# Mutating a minibinder against a DUF1542 domain

The target is a DUF1542 domain-containing protein from Carnobacteriaceae bacterium zg-84.

Target sequence: MKSNAKQDIDTAAEKAKEAIDNSDLPEDVKTKAKDAVEKAKEAAKQAIDNATTDADVNTEKKLVNKR

Starting minibinder: SPADREARSIARLFPVALQNLAEMLKYLLENPDDDASPEERKAAVKKILLEAAAKEGIPVSGKADDLMDFIVGLVVDGYLENPDDARKLADALQ

Predicted starting complex, target first:
């Protein structure tokens, strides 16, 4: 199910970049805006991965601390 | 699973942030002489995105909140770097 969430993020990012490309914005503004979309896309994918990692760590801490 | 639920929340939050970009930029453009620190500006802009997420029923906690902070940081820091580019972008999104 994580791969479906990341695919949805990719789809939304490509749609946003297409909208930027189709705008009347100056080329340098388009480049900066698309770069920001890419950075936000990668952050969203990292947040998904971090959610799984933190859940695993918290579960192990609880098991150890119950002694 | 809680991780699956959070992944779906993140996947829903991302396009909501894109849809509300114009409103976040408009807030910054309407408050250019504010004495607020960058952190205070980010908190105000984050409130806009939190309200949009609440309207869509998207829970924002944990890693979704971290993503929200990152996106708000991109918007505010980008605006502060070049407000004229932000104005052009906000106008194009109308």
């Amino acid at each position: 199910m994580k791969s479906n969430a990341k695919q949805d993020i990719d789809t939304a990012a490509e749609k946003a970049k297409e909208a930027i490309d189709n705008s009347d914005l100056p080329e340098d503004v388009k480049t900066k805006a698309k770069d920001a979309v890419e950075k936000a896309k990668e952050a969203a994918k990292q947040a998904i991965d971090n959610a799984t990692t933190d859940a695993d760590v918290n579960t192990e801490k609880k098991l150890v601390n119950k002694r | 699973s809680p991780a699956d639920r959070e992944a779906r929340s993140i996947a829903r939050l991302f396009p909501v942030a894109l849809q509300n970009l114009a409103e976040m930029l408009k807030y910054l453009l309407e408050n250019p002489d504010d004495d607020a620190s960058p952190e205070e500006r980010k908190a105000a802009v984050k409130k806009i995105l939190l309200e949009a997420a609440a309207k869509e029923g998207i829970p924002v906690s944990g890693k979704a909140d971290d993503l929200m902070d990152f996106i708000v940081g991109l918007v505010v820091d980008g605006y502060l770097e070049n407000p004229d580019d932000a104005r052009k972008l906000a106008d194009a999104l109308q």

Nothing here was measured at the bench: every structure and every change in binding is a model's prediction.

## 1. Positions 59 and 74

The first mutant changed the binder's P to S at position 59, a loop site with no steady target contact, and L to E at position 74, where the leucine lay against the target's K39 and A40.

Computed binding held level, so the starting design remained the baseline. S59 made no lasting contact either. E74 gave up A40 but formed a salt bridge with target K39, perhaps an even trade.

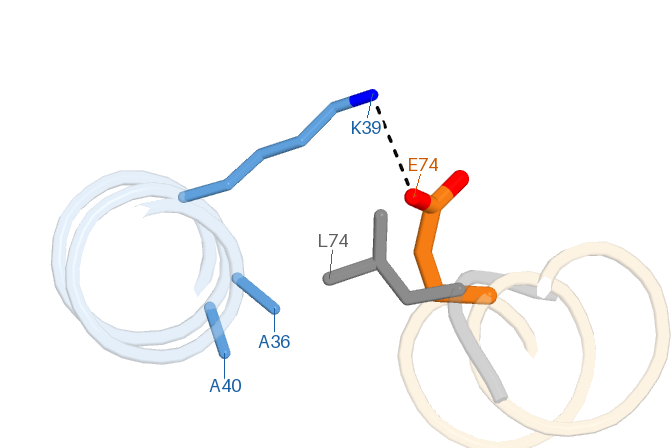
L to E at position 74 near target A36, K39 and A40, with the old side chain gray, the new one orange and the target blue. Dashes in these pictures mark polar contacts in a single prediction; the discussion ignores those that don't recur across predictions.

## 2. Positions 63, 67 and 70

Three mutations fell in binder helix 3: K to Y at position 63, L to W at 67 and F to E at 70. K63 had touched target A47, N50 and A51 and formed a salt bridge with D54. L67 had covered A43 and A44, and F70 had met K39 and A43.

Computed binding was essentially unchanged, and the baseline stood. Y63 replaced the salt bridge with a hydrogen bond, W67 added one to the backbone of target A40, and E70 kept only A43. Gains and losses may have cancelled.

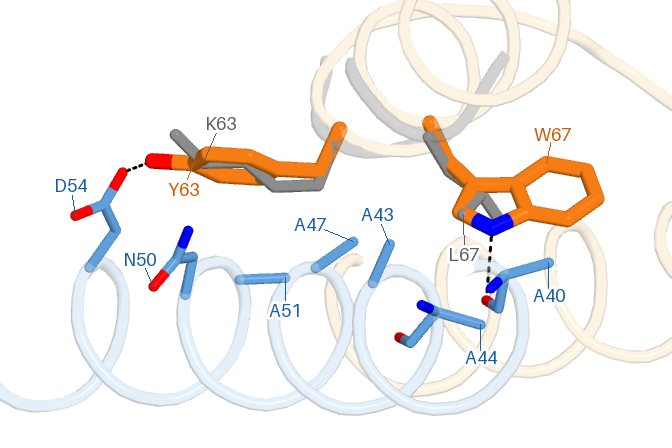
K to Y at position 63 and L to W at 67, with target A40, A43, A44, A47 and D54.

## 3. Positions 6 and 88

This mutant made E to D at position 6, which rested on target A51, and K to R at position 88, which rested on P26.

Computed binding went down, and both were discarded. D6 still reached A51, but R88 only grazed target L25 and P26. With both charges preserved, looser packing on that loop is a possible cause.

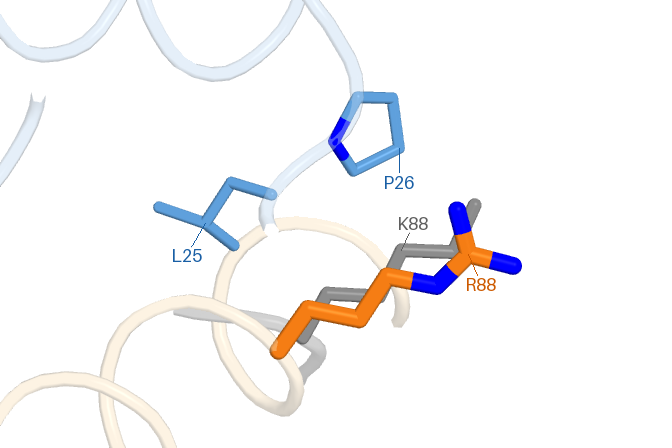
K to R at position 88 beside target L25 and P26.

## 4. Positions 7, 71 and 74

The mutations were A to W at position 7, I to M at 71 and L to F at 74. Binder A7 had sat against target I48, I71 had brushed A40, and L74 had touched K39 and A40.

Computed binding went down sharply, and the baseline stayed. W7 spread over target K2, A5 and I48, M71 met N65, and F74 moved to A36. The whole binder shifted, losing contacts with target A16, A47 and A51, probably to accommodate the added bulk.

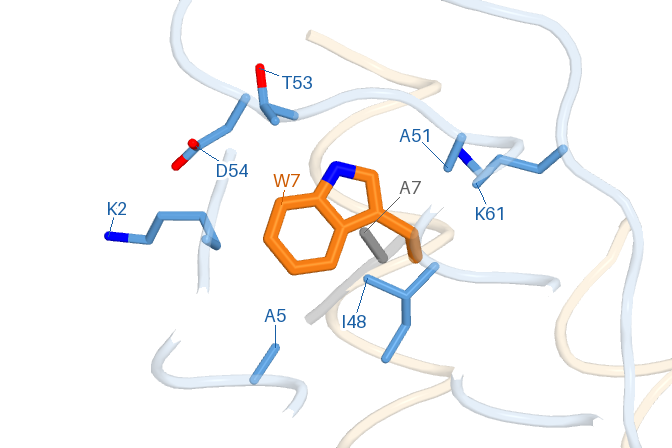
A to W at position 7, with the old binder overlaid and target K2, A5 and I48 nearby.

## 5. Positions 18 and 92

Next came L to Q at position 18, which had covered target A12 and A16, and A to L at position 92, which had touched L25.

The pair was dropped after computed binding went far down. Q18 hardly reached its alanines, and L92 met target S23 instead of L25. The salt bridge from binder D85 to target K32 also broke. A polar amide likely suits the alanine patch poorly, though the larger leucine may share the blame.

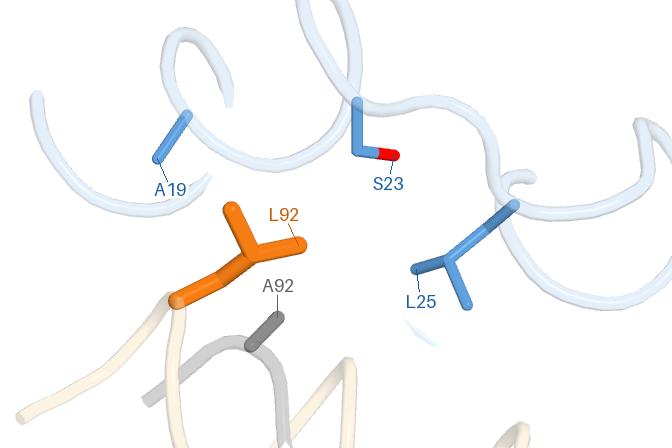
A to L at position 92, with the old binder overlaid, near target A19, S23 and L25.

## 6. Positions 18, 70 and 85

This mutant combined L to K at position 18, F to R at 70 and D to S at 85. L18 had touched target A12 and A16, F70 had touched K39 and A43, and D85 had lain on V29 while pairing with K32.

Computed binding went down steeply, leaving the baseline in place. The model could not place the binder with confidence, so the new contacts are unknown. Putting positive charges on nonpolar patches while removing a salt-bridge partner plausibly cost too much.

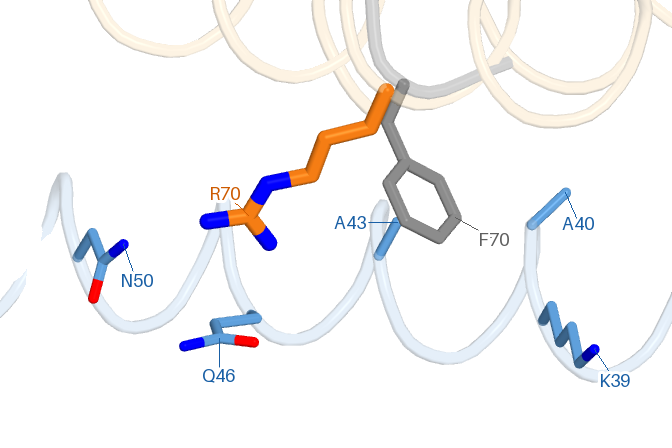
F to R at position 70, with target K39, A40 and A43.

## 7. Positions 6, 88 and 89

The binder received E to V at position 6, K to L at 88 and L to F at 89. The old residues had touched target A51, P26 and, faintly, L25, respectively.

Computed binding went down, so none was kept. V6 and L88 held the same partners, and F89 reached target I20, L25 and A33, while binder F70 lost K39. The contacts do not clearly explain the decline.

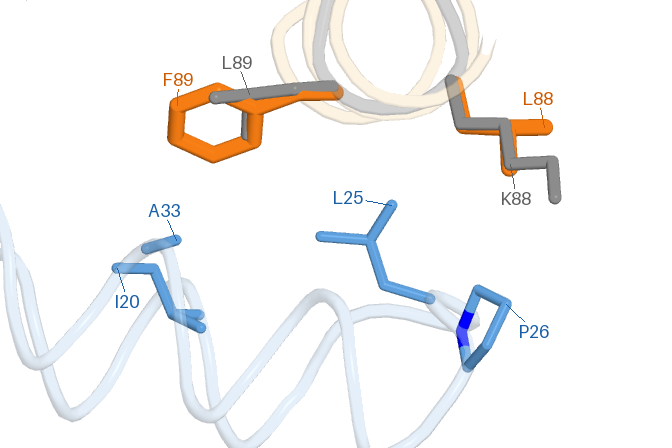
L to F at position 89 and K to L at 88, with target I20, L25, P26 and A33.

## 8. Positions 7, 67 and 71

Here the mutations were A to W at position 7, next to target I48; L to W at 67, over A43 and A44; and I to V at 71, at the fringe of A40.

Down went computed binding, by a wide margin, and the baseline was retained. W7 touched target M1, K2, A5 and I48, W67 hydrogen-bonded to the A40 backbone, and V71 stayed marginal. As in mutant 4, the binder shifted and lost contacts with target A47 and A51, making their shared W7 the likeliest cause.

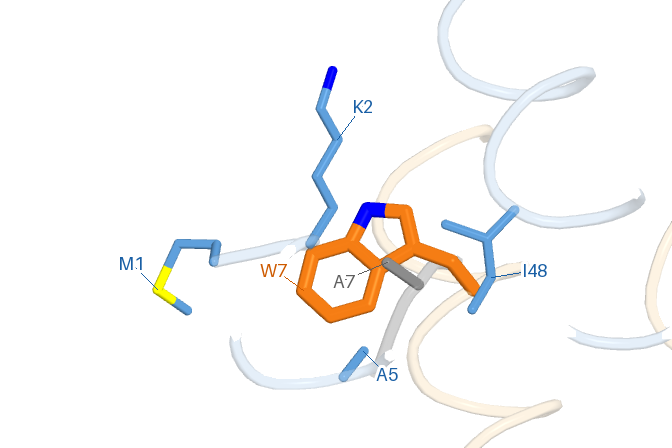
A to W at position 7 among target M1, K2, A5 and I48.

## 9. Positions 14, 67 and 89

This mutant carried F to L at position 14, L to F at 67 and L to V at 89. Binder F14 had spanned target I9, A12, A13, A40, K41 and A44. L67 had covered A43 and A44, and L89 had skimmed L25.

Computed binding went down heavily, and the mutant was set aside. F67 kept its partners and V89 settled on L25, but L14 reached only I9 and A12. Leucine was probably too small to bridge the two target helices as the ring had.

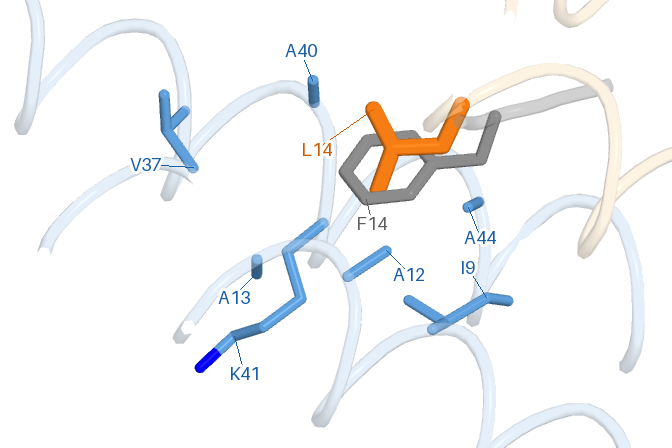
F to L at position 14, with target I9, A12, A13, A40, K41 and A44.

## 10. Positions 7 and 63

The mutations were A to I at position 7, against target I48, and K to Q at position 63, where lysine had touched A47, N50 and A51 and paired with D54.

Computed binding went up, and this mutant became the baseline. I7 stayed on I48, while Q63 kept its packing and exchanged the salt bridge for a hydrogen bond to target N50. Isoleucine may fill the space better than alanine without tryptophan's crowding, but neither mutation was tested alone.

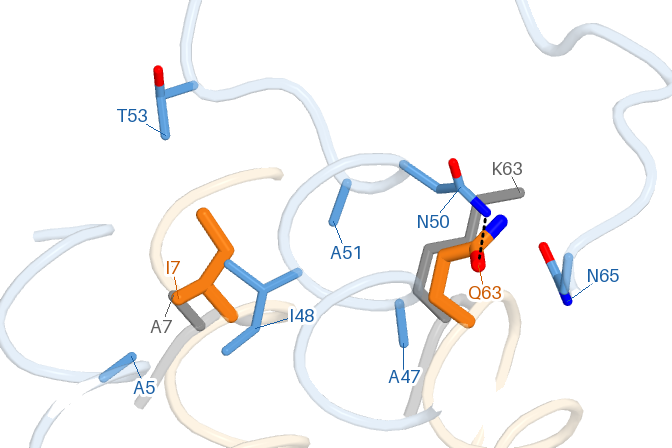
K to Q at position 63 and A to I at 7, with target A5, A47, I48, N50 and A51.

## 11. Positions 3, 63 and 88

The new baseline received A to T at position 3, Q to F at 63 and K to F at 88. Binder A3 had grazed target A51, Q63 had hydrogen-bonded to N50, and K88 had touched P26.

Computed binding went down, and the mutations were not adopted. T3 reached target A55, F88 stayed on P26, and F63 extended its packing to D54. The ring could not replace the hydrogen bond, which may have mattered, and binder L89 lost a contact with target A33.

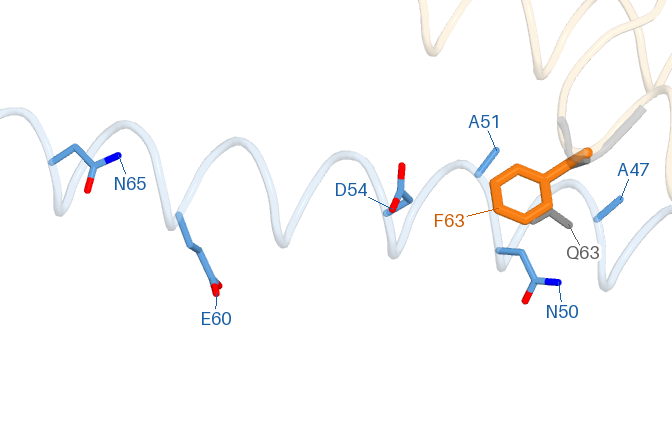
Q to F at position 63 near target A47, N50, A51 and D54.

## 12. Positions 18 and 63

This mutant made L to I at position 18, over target A12 and A16, and Q to M at position 63, the hydrogen-bond partner of N50.

The baseline survived, as computed binding went down. I18 retained only A16, and M63 kept the packing without the hydrogen bond. Side chains of similar size apparently missed the shape or polarity needed at one or both sites.

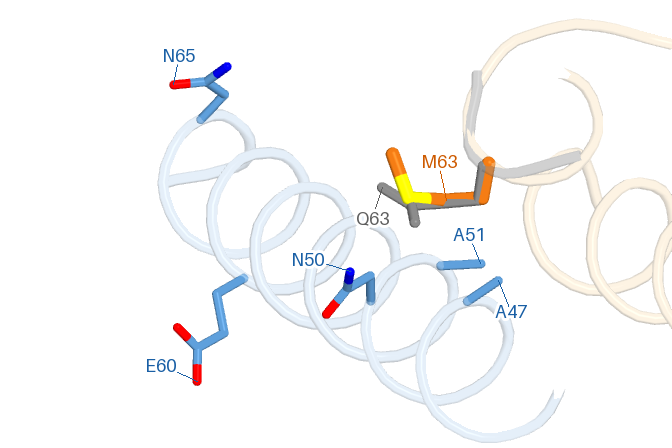
Q to M at position 63 beside target A47, N50 and A51.

## 13. Positions 67 and 85

The changes were L to W at position 67, over target A43 and A44, and D to Q at position 85. Binder D85 had touched V29 and paired with K32, close to the target's like-charged D28.

Computed binding went down, and neither was carried forward. W67 again bonded to the A40 backbone, though binder F14 lost target A44. Q85 hydrogen-bonded to D28 but gave up the salt bridge. Since mutant 2 tolerated W67, that lost bridge is a reasonable suspect.

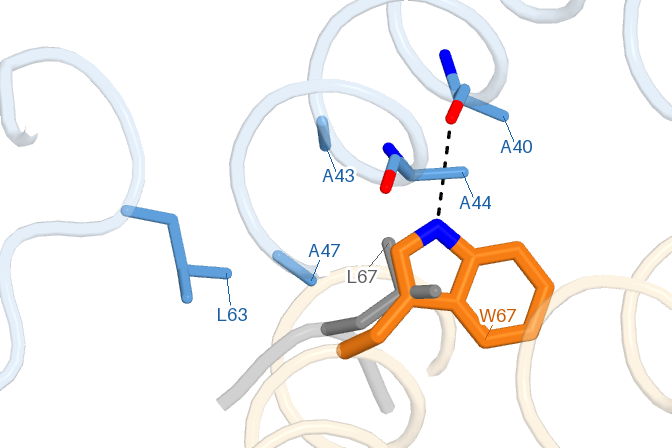
L to W at position 67, with target A40, A43, A44 and A47.

## 14. Positions 15, 41 and 46

The binder took P to K at position 15, R to K at 41 and K to R at 46. P15 had lightly touched target A12, while the other two, in helix 2, had no steady target contact.

Computed binding went up, and all three joined the baseline. K15 rested on A12, and binder R8 and A11 gained contacts with target M1 and I9. Positions 41 and 46 stayed out of the interface. Removing a proline may have steadied helix 1, though that mutation was not isolated.

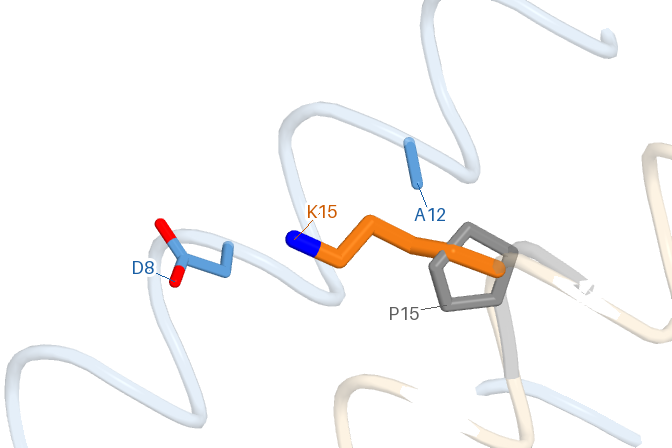
P to K at position 15 near target D8 and A12.

## 15. Positions 11, 70 and 89

This mutant had A to T at position 11, F to W at 70 and L to V at 89. In the baseline, A11 touched target A5 and I9, F70 touched A43, and L89 touched A33.

With these, computed binding went down, so the baseline held. W70 added target K39 and V89 switched to L25. T11 made only glancing contacts, and binder R8 lost target M1, suggesting that a branched residue disturbed the close fit of helix 1.

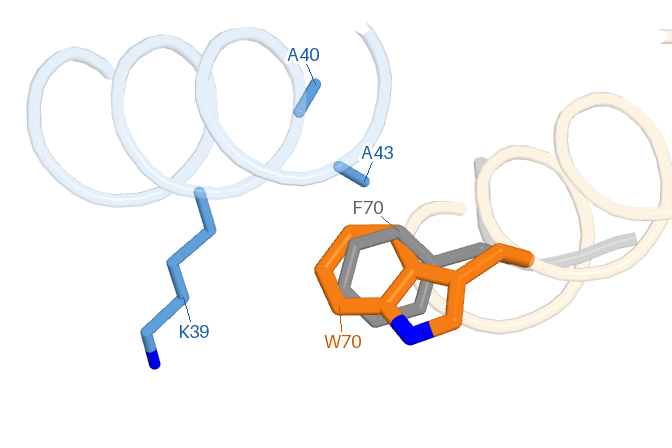
F to W at position 70, with target K39, A40 and A43.

## 16. Positions 6, 63 and 88

The mutations were E to L at position 6, Q to N at 63 and K to I at 88. E6 had touched target A51, Q63 had bonded to N50, and K88 had lain on P26.

Computed binding went down sharply, and all were rejected. L6 kept A51, I88 moved to L25, and binder R8 lost target M1. N63 traded the N50 hydrogen bond for bonds to D54 and the A51 backbone. These changes do not readily explain so large a drop.

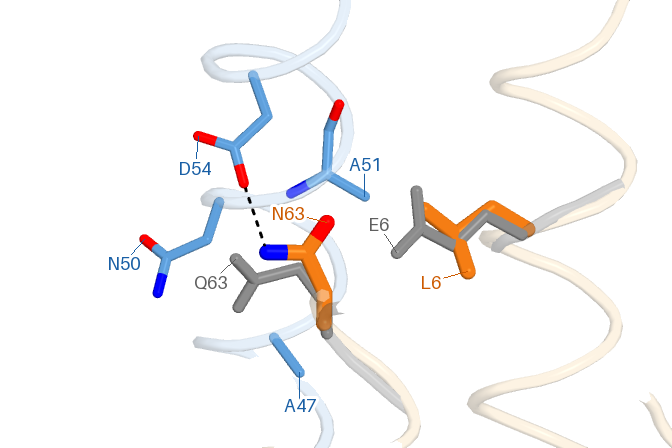
Q to N at position 63 and E to L at 6, with target A47, N50, A51 and D54.

## 17. Positions 11 and 92

Two binder alanines changed: A to L at position 11, against target A5 and I9, and A to N at position 92, against L25.

Computed binding went a long way down, and the alanines stayed. L11 exchanged A5 for D8, and binder R8 again lost target M1. N92 added S23 and a hydrogen bond to the D24 backbone. Every larger residue tried at either site had accompanied a decline, hinting at limited room.

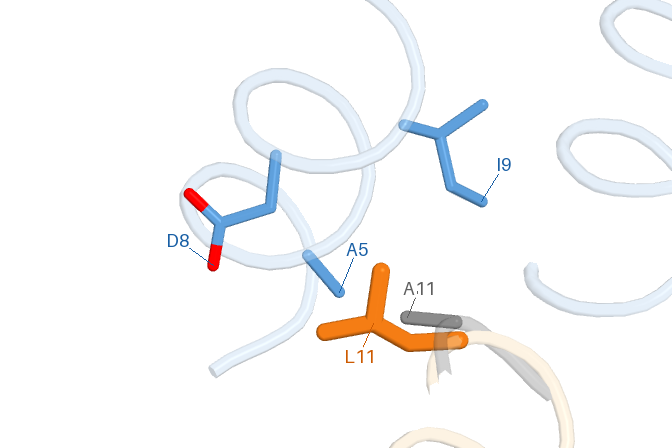
A to L at position 11 near target A5, D8 and I9.

## 18. Positions 6, 10 and 18

This mutant made E to D at position 6, I to E at 10 and L to M at 18. Binder E6 had touched target A51, I10 had covered A44, A47 and I48, and L18 had met A12 and A16.

Computed binding went down steeply, and the baseline was kept. D6 lost steady contact, M18 traded A12 for V37, and E10 held only A47. A carboxylate on that nonpolar patch was likely a major cost.

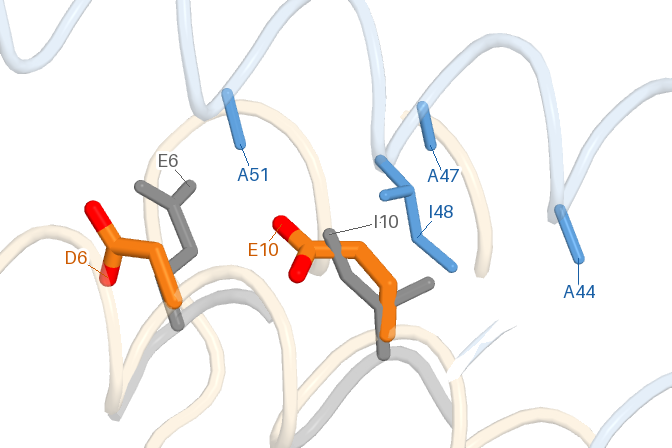
I to E at position 10 and E to D at 6, with target A44, A47, I48 and A51.

## The final design

The best design was mutant 14, which carried I7, K15, K41, R46 and Q63. Its predicted binding was far better than the start's, with a confidently modelled interface.

Final sequence: SPADREIRSIARLFKVALQNLAEMLKYLLENPDDDASPEEKKAAVRKILLEAAAKEGIPVSGQADDLMDFIVGLVVDGYLENPDDARKLADALQ

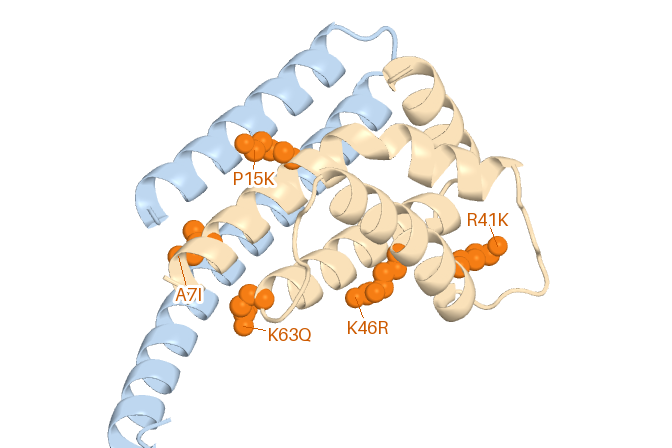
The final complex, with the target pale blue, the binder pale orange and side chains that differ from the start as orange spheres.

## What this target wants

Mutations always came in groups, so the preferences at single positions are inferences. The predictions favor closely fitted nonpolar side chains on the target's alanine-rich helices. Binder helix 1 carries much of the interface, with aromatic F14 bridging two helices, I10 over target A44, A47 and I48, and L18 over A12 and A16. They also favor a medium hydrophobic residue at binder position 7, alanine at 11, and lysine over proline at 15.

In binder helix 3, the predictions favor Q63 bonding to target N50, while positions 67, 70 and 74 tolerated some substitutions. In helix 4, they favor D85 paired with target K32, K88 on P26 and a small A92 on L25.

The predictions argue against tryptophan at binder position 7, a smaller residue at 14, bulk at 11 or 92, and polar or charged side chains at 10 or 18. Extra contacts often came with lower computed binding, so a new one seems worthwhile only if the existing fit survives.